A glycine sits in a helix of the target, leaving an open patch where a binder's side chains can come close to the backbone. The target is a putative lipoprotein signal peptide-containing protein from Microbispora, possibly just one domain of it, and the binder is a nanobody. However plausible they look, the structures and binding effects described here are computed, and none is measured.

Target sequence: MTNTTRARLSGAGLLAAALLLAGCTGGGRADPAHRSPVPLPSPTSSKQDISEANLAYLWPLTVDHGTIECLPSDNAVFVAPDGTTYALNDRAEKAGHPPITPIRAKGSGGGYISLGALLSTTLNLCGKG

Starting nanobody: QVKLEESGGGLVQAGGSLRLSCAASGSISSINLRGWFRQAPGKEREFVADIILGNGRTYYADSVKGRFTIYRDNYKNTVYLQMNSLKPEDTAVYYCNAFDLRKYKLYWGQGTQVTVSS

This is the structural model for those sequences.
């Protein structure tokens, strides 16, 4: 199959174009679907694995999984798959953890996606799980 | 169930200002994050701003920093987006959203159109 190929102009291509929604991806591709986040289990400790599926459109990182942890004094951190422990809040940066900027994802407008969902999920580990 | 209702969109000239509002109702006691995304025709929905309700911390897309401000009124269960110094590239449908930390559920409003003309 050509890729590929929204530019092909055959008769079957006419049908294919019609069918396939100009823009290839335009199709089977609906409008941007809102996927529901997959629930995390209720926390039982200050530390929990998390993945992109758990936050859906709110996932803010270029990696697709890792571990969130609330350290003493509400220091929120994210442990990336490469083992680096990044700060999620100012307290954790002041404690010496590197800023998470190198693994933050950017949206289509070019700016970073908010850490808000990841941070608030992490802070939920600080108290009662 | 949660209902989000946006208002405040409209047509405005470049350099102008608008304030969007998003009122939340329903089972909202465990909503912990509220925000705004936008979608221009033919583009993906993109993040604009959000606010963590527990501590007030805000985040902004780089394209809107310094021009847009998100804030909340917890008494009215409403989140606002003040948009100043508007540019034609801000033209989009703006959607508010809410994230329920206990249910891990993401809710969206129906959207409000913002059109910025030169």
């Amino acid at each position: 199959m050509t890729n590929t190929t929204r530019a092909r102009l055959s008769g079957a291509g006419l049908l294919a174009a019609a069918l396939l929604l100009a823009g290839c991806t335009g199709g089977g591709r609906a409008d941007p679907a809102h996927r529901s986040p997959v629930p995390l289990p209720s926390p039982t400790s200050s530390k929990q694995d998390i993945s992109e599926a758990n936050l859906a459109y709110l996932w803010p990182l270029t990696v697709d999984h890792g571990t969130i942890e609330c350290l003493p004094s509400d220091n929120a951190v994210f442990v990336a798959p490469d083992g680096t422990t990044y700060a999620l809040n100012d307290r954790a940066e002041k404690a010496g953890h590197p800023p998470i900027t190198p693994i933050r994802a950017k949206g289509s407008g070019g700016g970073y996606i908010s850490l808000g969902a990841l941070l608030s999920t992490t802070l939920n580990l600080c108290g009662k799980g | 169930q949660v209902k989000l209702e946006e208002s405040g969109g409209g047509l405005v000239q470049a350099g102008g200002s608008l304030r969007l509002s998003c009122a939340a109702s329903g089972s909202i006691s465990s909503i912990n994050l509220r925000g705004w995304f936008r979608q221009a025709p033919g583009k993906e929905r993109e993040f604009v701003a959000d606010i963590i309700l527990g501590n007030g911390r805000t985040y902004y897309a780089d394209s809107v920093k310094g021009r847009f401000t998100i804030y909340r009124d917890n008494y009215k269960n409403t989140v606002y987006l003040q948009m100043n110094s508007l540019k034609p590239e801000d033209t989009a449908v703006y959607y508010c959203n809410a994230f329920d930390l206990r249910k891990y559920k993401l809710y969206w409003g129906q959207g409000t159109q913002v059109t910025v003309s030169s």

Numbering runs sequentially along each chain and follows no antibody scheme. The glycine is the target's Gly116. Every edit is made in the nanobody, on the current lead, which at first is the starting design.

Q: Asp50 in CDR2 hydrogen-bonds to the target's Ser114. What follows from changing aspartate 50 to tyrosine?

A: Predicted binding is much weaker. No reliable pose emerges, perhaps because the large ring cannot fit where the short carboxylate does.

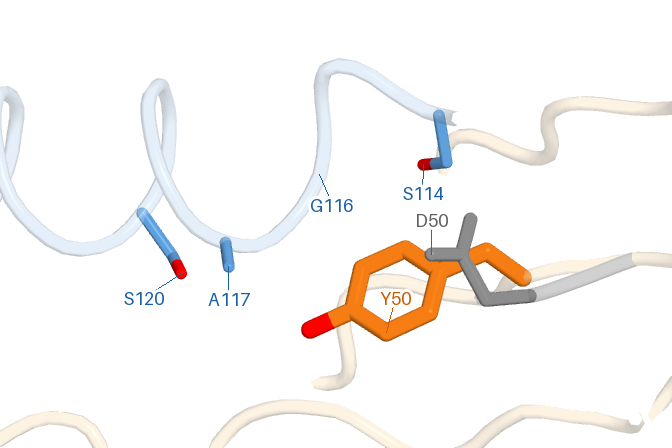
Aspartate 50 to tyrosine, overlaid on the earlier pose near Ser114 and Gly116, with the old side chain gray, the new one orange and target residues blue. Here and below, any dashes link polar atoms that lie close in one sampled model; the discussion ignores those that don't recur across predictions.

Q: Tyr59 in CDR2 lies against the target's Ser114, Leu115 and Gly116, while Phe99 in CDR3 meets its Pro37, Leu55 and Leu58. How do tyrosine 59 to leucine and phenylalanine 99 to tryptophan fare together?

A: The pair is computed to be unfavorable, and the pose is uncertain. Losing a flat ring at 59 or adding bulk at 99 could each be responsible.

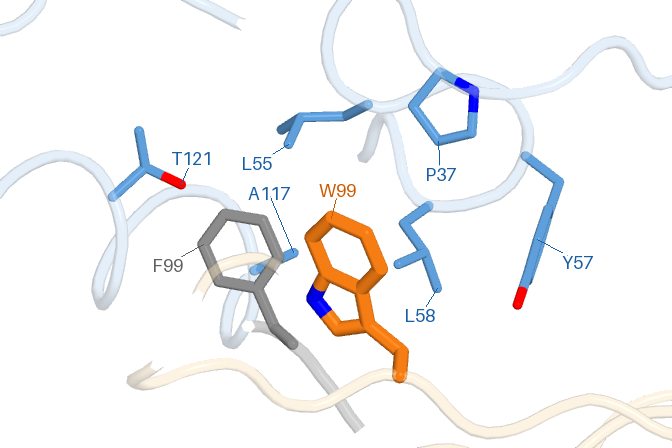
Phenylalanine 99 to tryptophan, with the target's Pro37, Leu55 and Leu58.

Q: Leu106 in CDR3 rests on the target's Pro37 and Leu58. What about leucine 106 to arginine?

A: This design is far less likely to bind, by the model, and has no dependable pose. A charged group is probably costly to bury against these nonpolar residues.

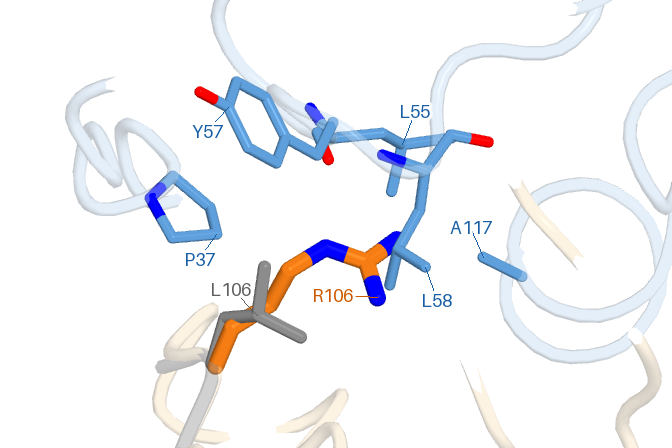
Leucine 106 to arginine, overlaid on the earlier pose near Pro37 and Leu58.

Q: Phe99 covers the target's Pro37, Leu55 and Leu58, and Tyr104, also in CDR3, touches its Pro39 and Leu40. What comes of phenylalanine 99 to isoleucine with tyrosine 104 to valine?

A: The edits are predicted to impair binding, and the model cannot place the binder with confidence. Two smaller side chains may cover too little surface, though their effects cannot be separated here.

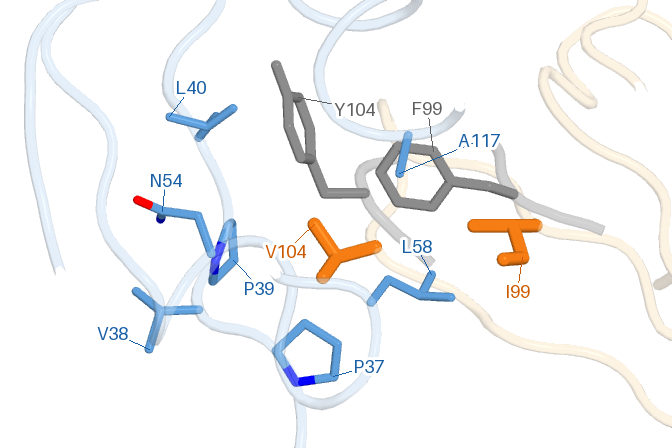
Tyrosine 104 to valine and phenylalanine 99 to isoleucine, with the target's Pro37, Pro39, Leu40 and Leu58.

Q: Ile31 in CDR1 has no lasting contact with the target. What does isoleucine 31 to valine do?

A: It is predicted to improve binding, and this design becomes the current lead. The pose shifts, but valine makes no lasting contact either, so the contacts leave the gain unexplained.

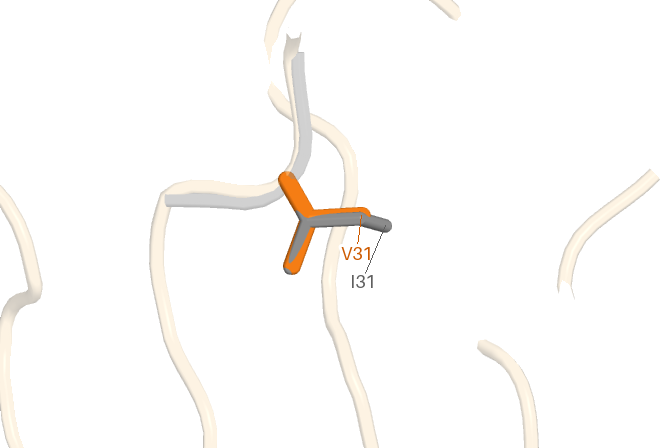
Isoleucine 31 to valine, with the old binder overlaid on the new pose and no target residue near enough to draw.

Q: Leu33 in CDR1 sits on the target's Gly116 and Ala117, and Ile52 in CDR2 on its Gly116, Leu119 and Ser120. How does leucine 33 to proline with isoleucine 52 to valine turn out?

A: The design is predicted to bind much more weakly, with no convincing pose. Proline may distort the loop, or valine may fall short of the helix, and either could account for the loss.

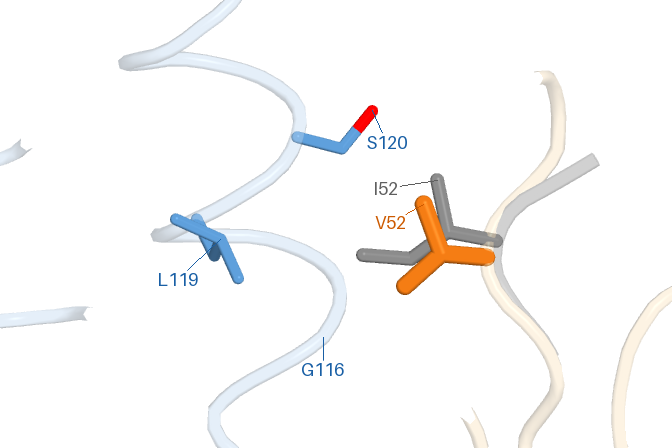
Isoleucine 52 to valine, overlaid on the earlier pose near Gly116, Leu119 and Ser120.

Q: Ile52 spans the target's Gly116, Leu119 and Ser120. What happens with isoleucine 52 to alanine alone?

A: The edit is computed to be strongly unfavorable, and the pose is again in doubt. A lone methyl group probably leaves the space over the glycine unfilled.

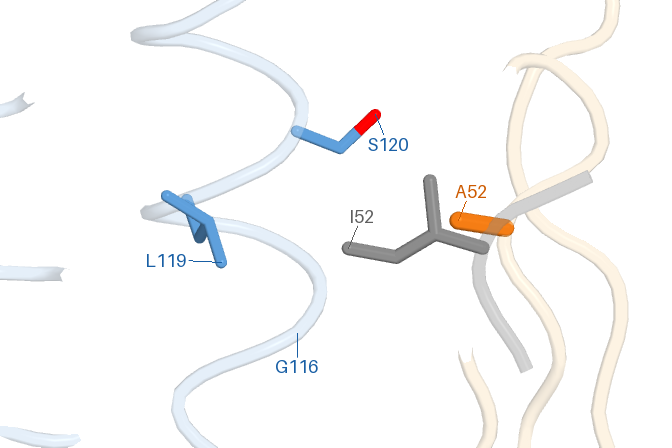
Isoleucine 52 to alanine, with the target's Gly116, Leu119 and Ser120.

Q: Tyr104 meets the target's Pro39 and Leu40, and Leu106 its Pro37 and Leu58. What results from tyrosine 104 to asparagine plus leucine 106 to valine?

A: Predicted binding is far weaker, and no trustworthy pose is found. Both edits remove nonpolar surface from CDR3, a plausible cause, but neither can be blamed alone.

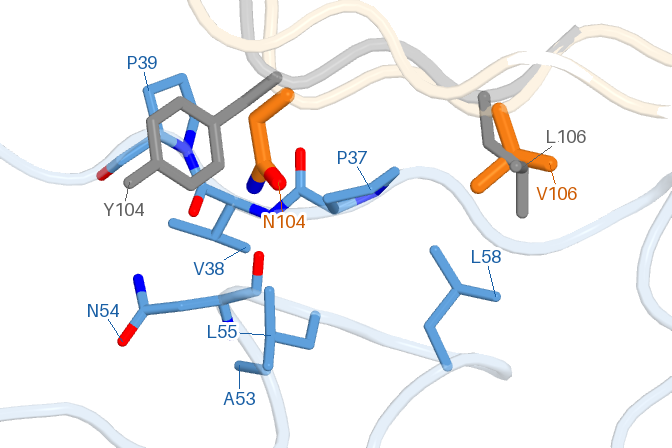
Tyrosine 104 to asparagine and leucine 106 to valine, overlaid on the earlier pose near Pro37, Pro39 and Leu58.

Q: Asn32 in CDR1 hydrogen-bonds to the target's Ser120. What is the effect of asparagine 32 to glycine?

A: The design is predicted to bind much more tightly and takes over as the current lead, keeping Val31. The pose shifts, and Gly32 bonds to Ser120 through its backbone. Tyr104 gains contact with the target's Val38 and a hydrogen bond to its Asn54 backbone, while the binder's Leu101 leaves the target's Asn124. Glycine's small size and flexibility may let the loop settle better against the helix.

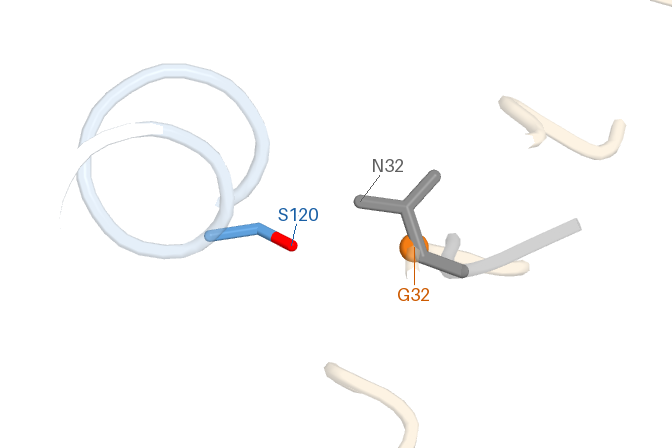
Asparagine 32 to glycine, with the target's Ser120.

Q: Ile52 lies over the target's Gly116, Leu119 and Ser120. How does isoleucine 52 to leucine compare?

A: Binding is far less likely, by the model. Leucine touches the same three residues, so the contacts do not explain the drop. Shape may matter as well as size, since isoleucine branches closer to the backbone.

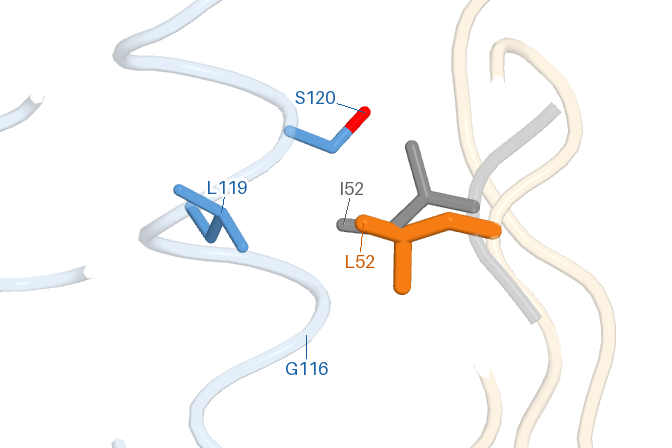
Isoleucine 52 to leucine, with the target's Gly116, Leu119 and Ser120.

Q: Phe99 nestles among the target's Pro37, Leu55 and Leu58. What does phenylalanine 99 to isoleucine do by itself?

A: It is predicted to impair binding severely, leaving no reliable pose. Isoleucine is also hydrophobic, which suggests that this patch needs the ring's breadth and reach.

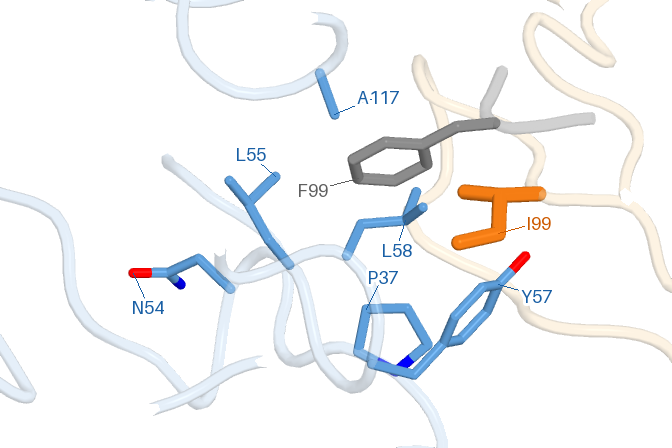
Phenylalanine 99 to isoleucine, with the target's Pro37, Leu55 and Leu58.

Q: Arg34 in CDR1 has no persistent target contact, and Asn55 in CDR2 only grazes the target's Leu123. What about arginine 34 to methionine with asparagine 55 to valine?

A: The pair is computed to be favorable, and both edits join the current lead. Val55 packs against Leu123, while Met34 makes no steady contact. Tyr104 picks up the target's Thr121 but gives up Pro37, Val38 and the bond to Asn54. Valine's nonpolar match with leucine is a plausible reason, though an indirect effect of methionine cannot be excluded.

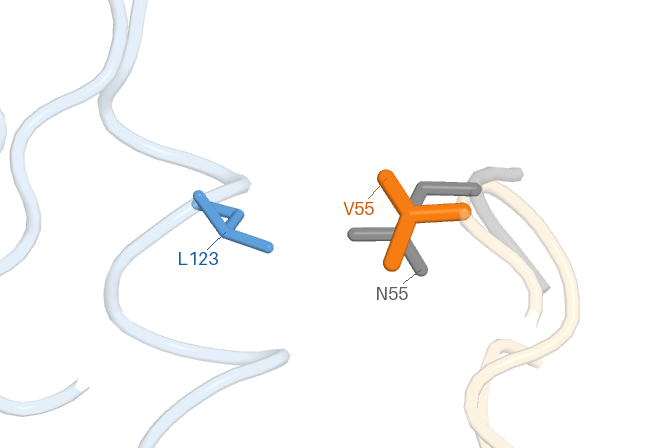
Asparagine 55 to valine, with the target's Leu123.

Q: Tyr104 now touches the target's Pro39, Leu40 and Thr121. How does tyrosine 104 to asparagine fare alone?

A: Predicted binding is weaker. Asparagine retains Pro39 and Leu40 and hydrogen-bonds to the target's backbone at Val38 and Asn54, but loses Thr121. The binder's Leu101 and Trp108 gain the target's Asn124 and Pro32 respectively, while Phe99 loses Pro37. The new bonds apparently do not repay the lost ring packing.

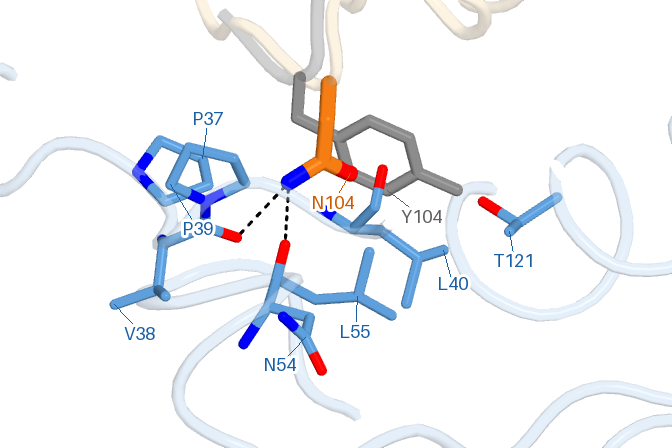
Tyrosine 104 to asparagine, with the target's Val38, Pro39, Leu40, Asn54 and Thr121.

Q: Leu33 covers the target's Gly116 and Ala117. What follows from leucine 33 to threonine?

A: The design is predicted to bind more weakly. Threonine keeps only Gly116, and Phe99 takes up contact with Ala117. The shorter, more polar side chain probably covers this stretch of helix less well.

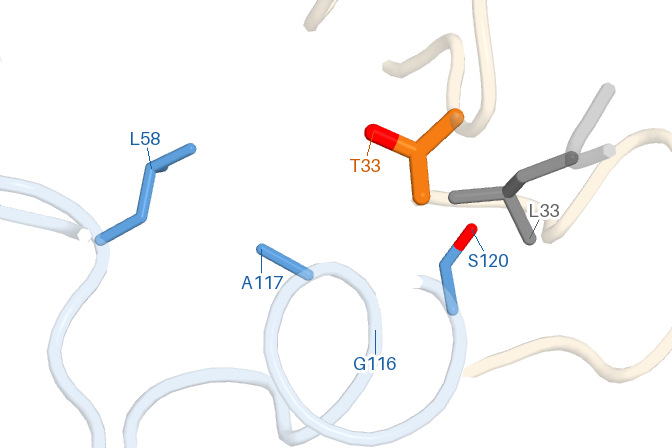
Leucine 33 to threonine, with the target's Gly116, Ala117 and Ser120.

Q: Tyr59 runs along the target's Ser114, Leu115 and Gly116. What comes of tyrosine 59 to tryptophan?

A: Predicted binding is essentially unchanged, and the current lead keeps tyrosine. Tryptophan holds those contacts and adds Leu119, so there seems to be room for a larger ring but little reward.

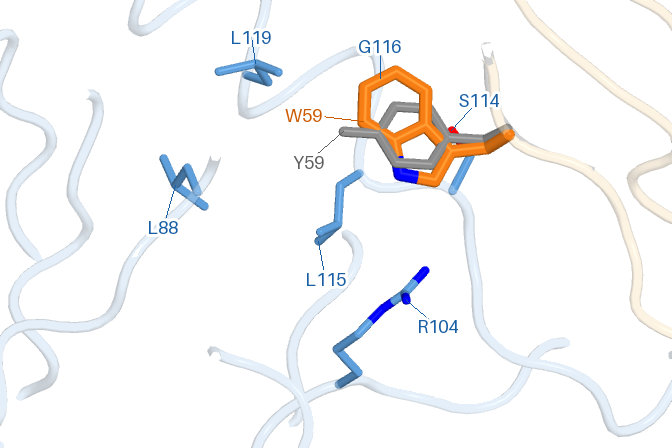
Tyrosine 59 to tryptophan, with the target's Ser114, Leu115, Gly116 and Leu119.

Q: Asp50 has its hydrogen bond to the target's Ser114. What does aspartate 50 to histidine do?

A: The edit is computed to be unfavorable. Histidine keeps the bond and packs against Ser114, but the pose shifts: Tyr59 loses Ser114, and the binder's Phe37 loses the target's Tyr57. As with tyrosine here, a ring may crowd the spot, and the missing negative charge could also matter.

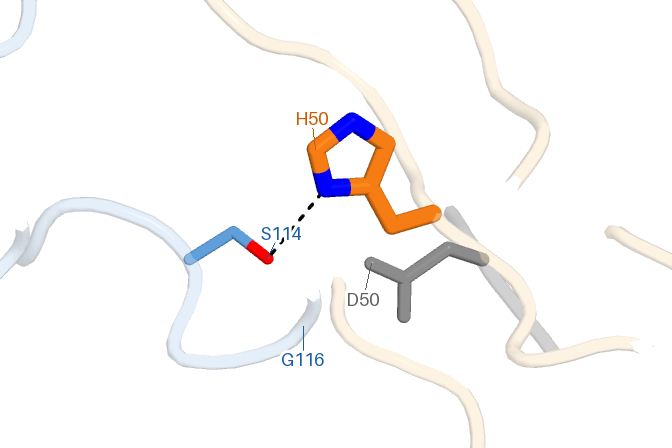
Aspartate 50 to histidine, with the target's Ser114 and Gly116.

The best design overall carries isoleucine 31 to valine, asparagine 32 to glycine, arginine 34 to methionine and asparagine 55 to valine. It is predicted to bind much more tightly than the starting nanobody, and its modelled interface is confident.

Final nanobody: QVKLEESGGGLVQAGGSLRLSCAASGSISSVGLMGWFRQAPGKEREFVADIILGVGRTYYADSVKGRFTIYRDNYKNTVYLQMNSLKPEDTAVYYCNAFDLRKYKLYWGQGTQVTVSS

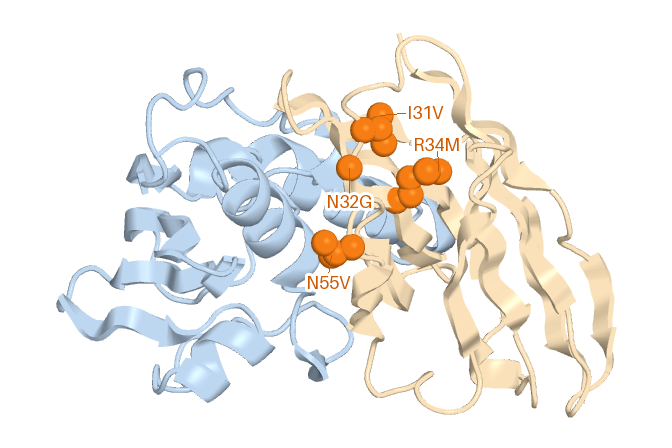
The whole final complex, with the target pale blue, the binder pale orange and the side chains that differ from the start as orange spheres.

The predictions favor close nonpolar cover on two parts of this target. Around its Gly116 helix, the binder does best with leucine at 33, isoleucine at 52 and tyrosine or tryptophan at 59, with the short Asp50 bonding to the target's Ser114. Glycine is favored at binder position 32. Val31 helps for unclear reasons, and Val55, facing the target's Leu123, is supported only together with Met34.

On the target's Pro37, Leu55 and Leu58 patch, the predictions favor the binder's Phe99 and the nonpolar Leu106, with Tyr104 reaching the target's Pro39, Leu40 and Thr121. Framework residues Phe37 and Trp108 add cover at the target's Tyr57, though neither is varied here. The model disfavors rings at binder position 50, arginine at 106, smaller side chains at 33, 52, 99 and 104, and even the near match of leucine at 52.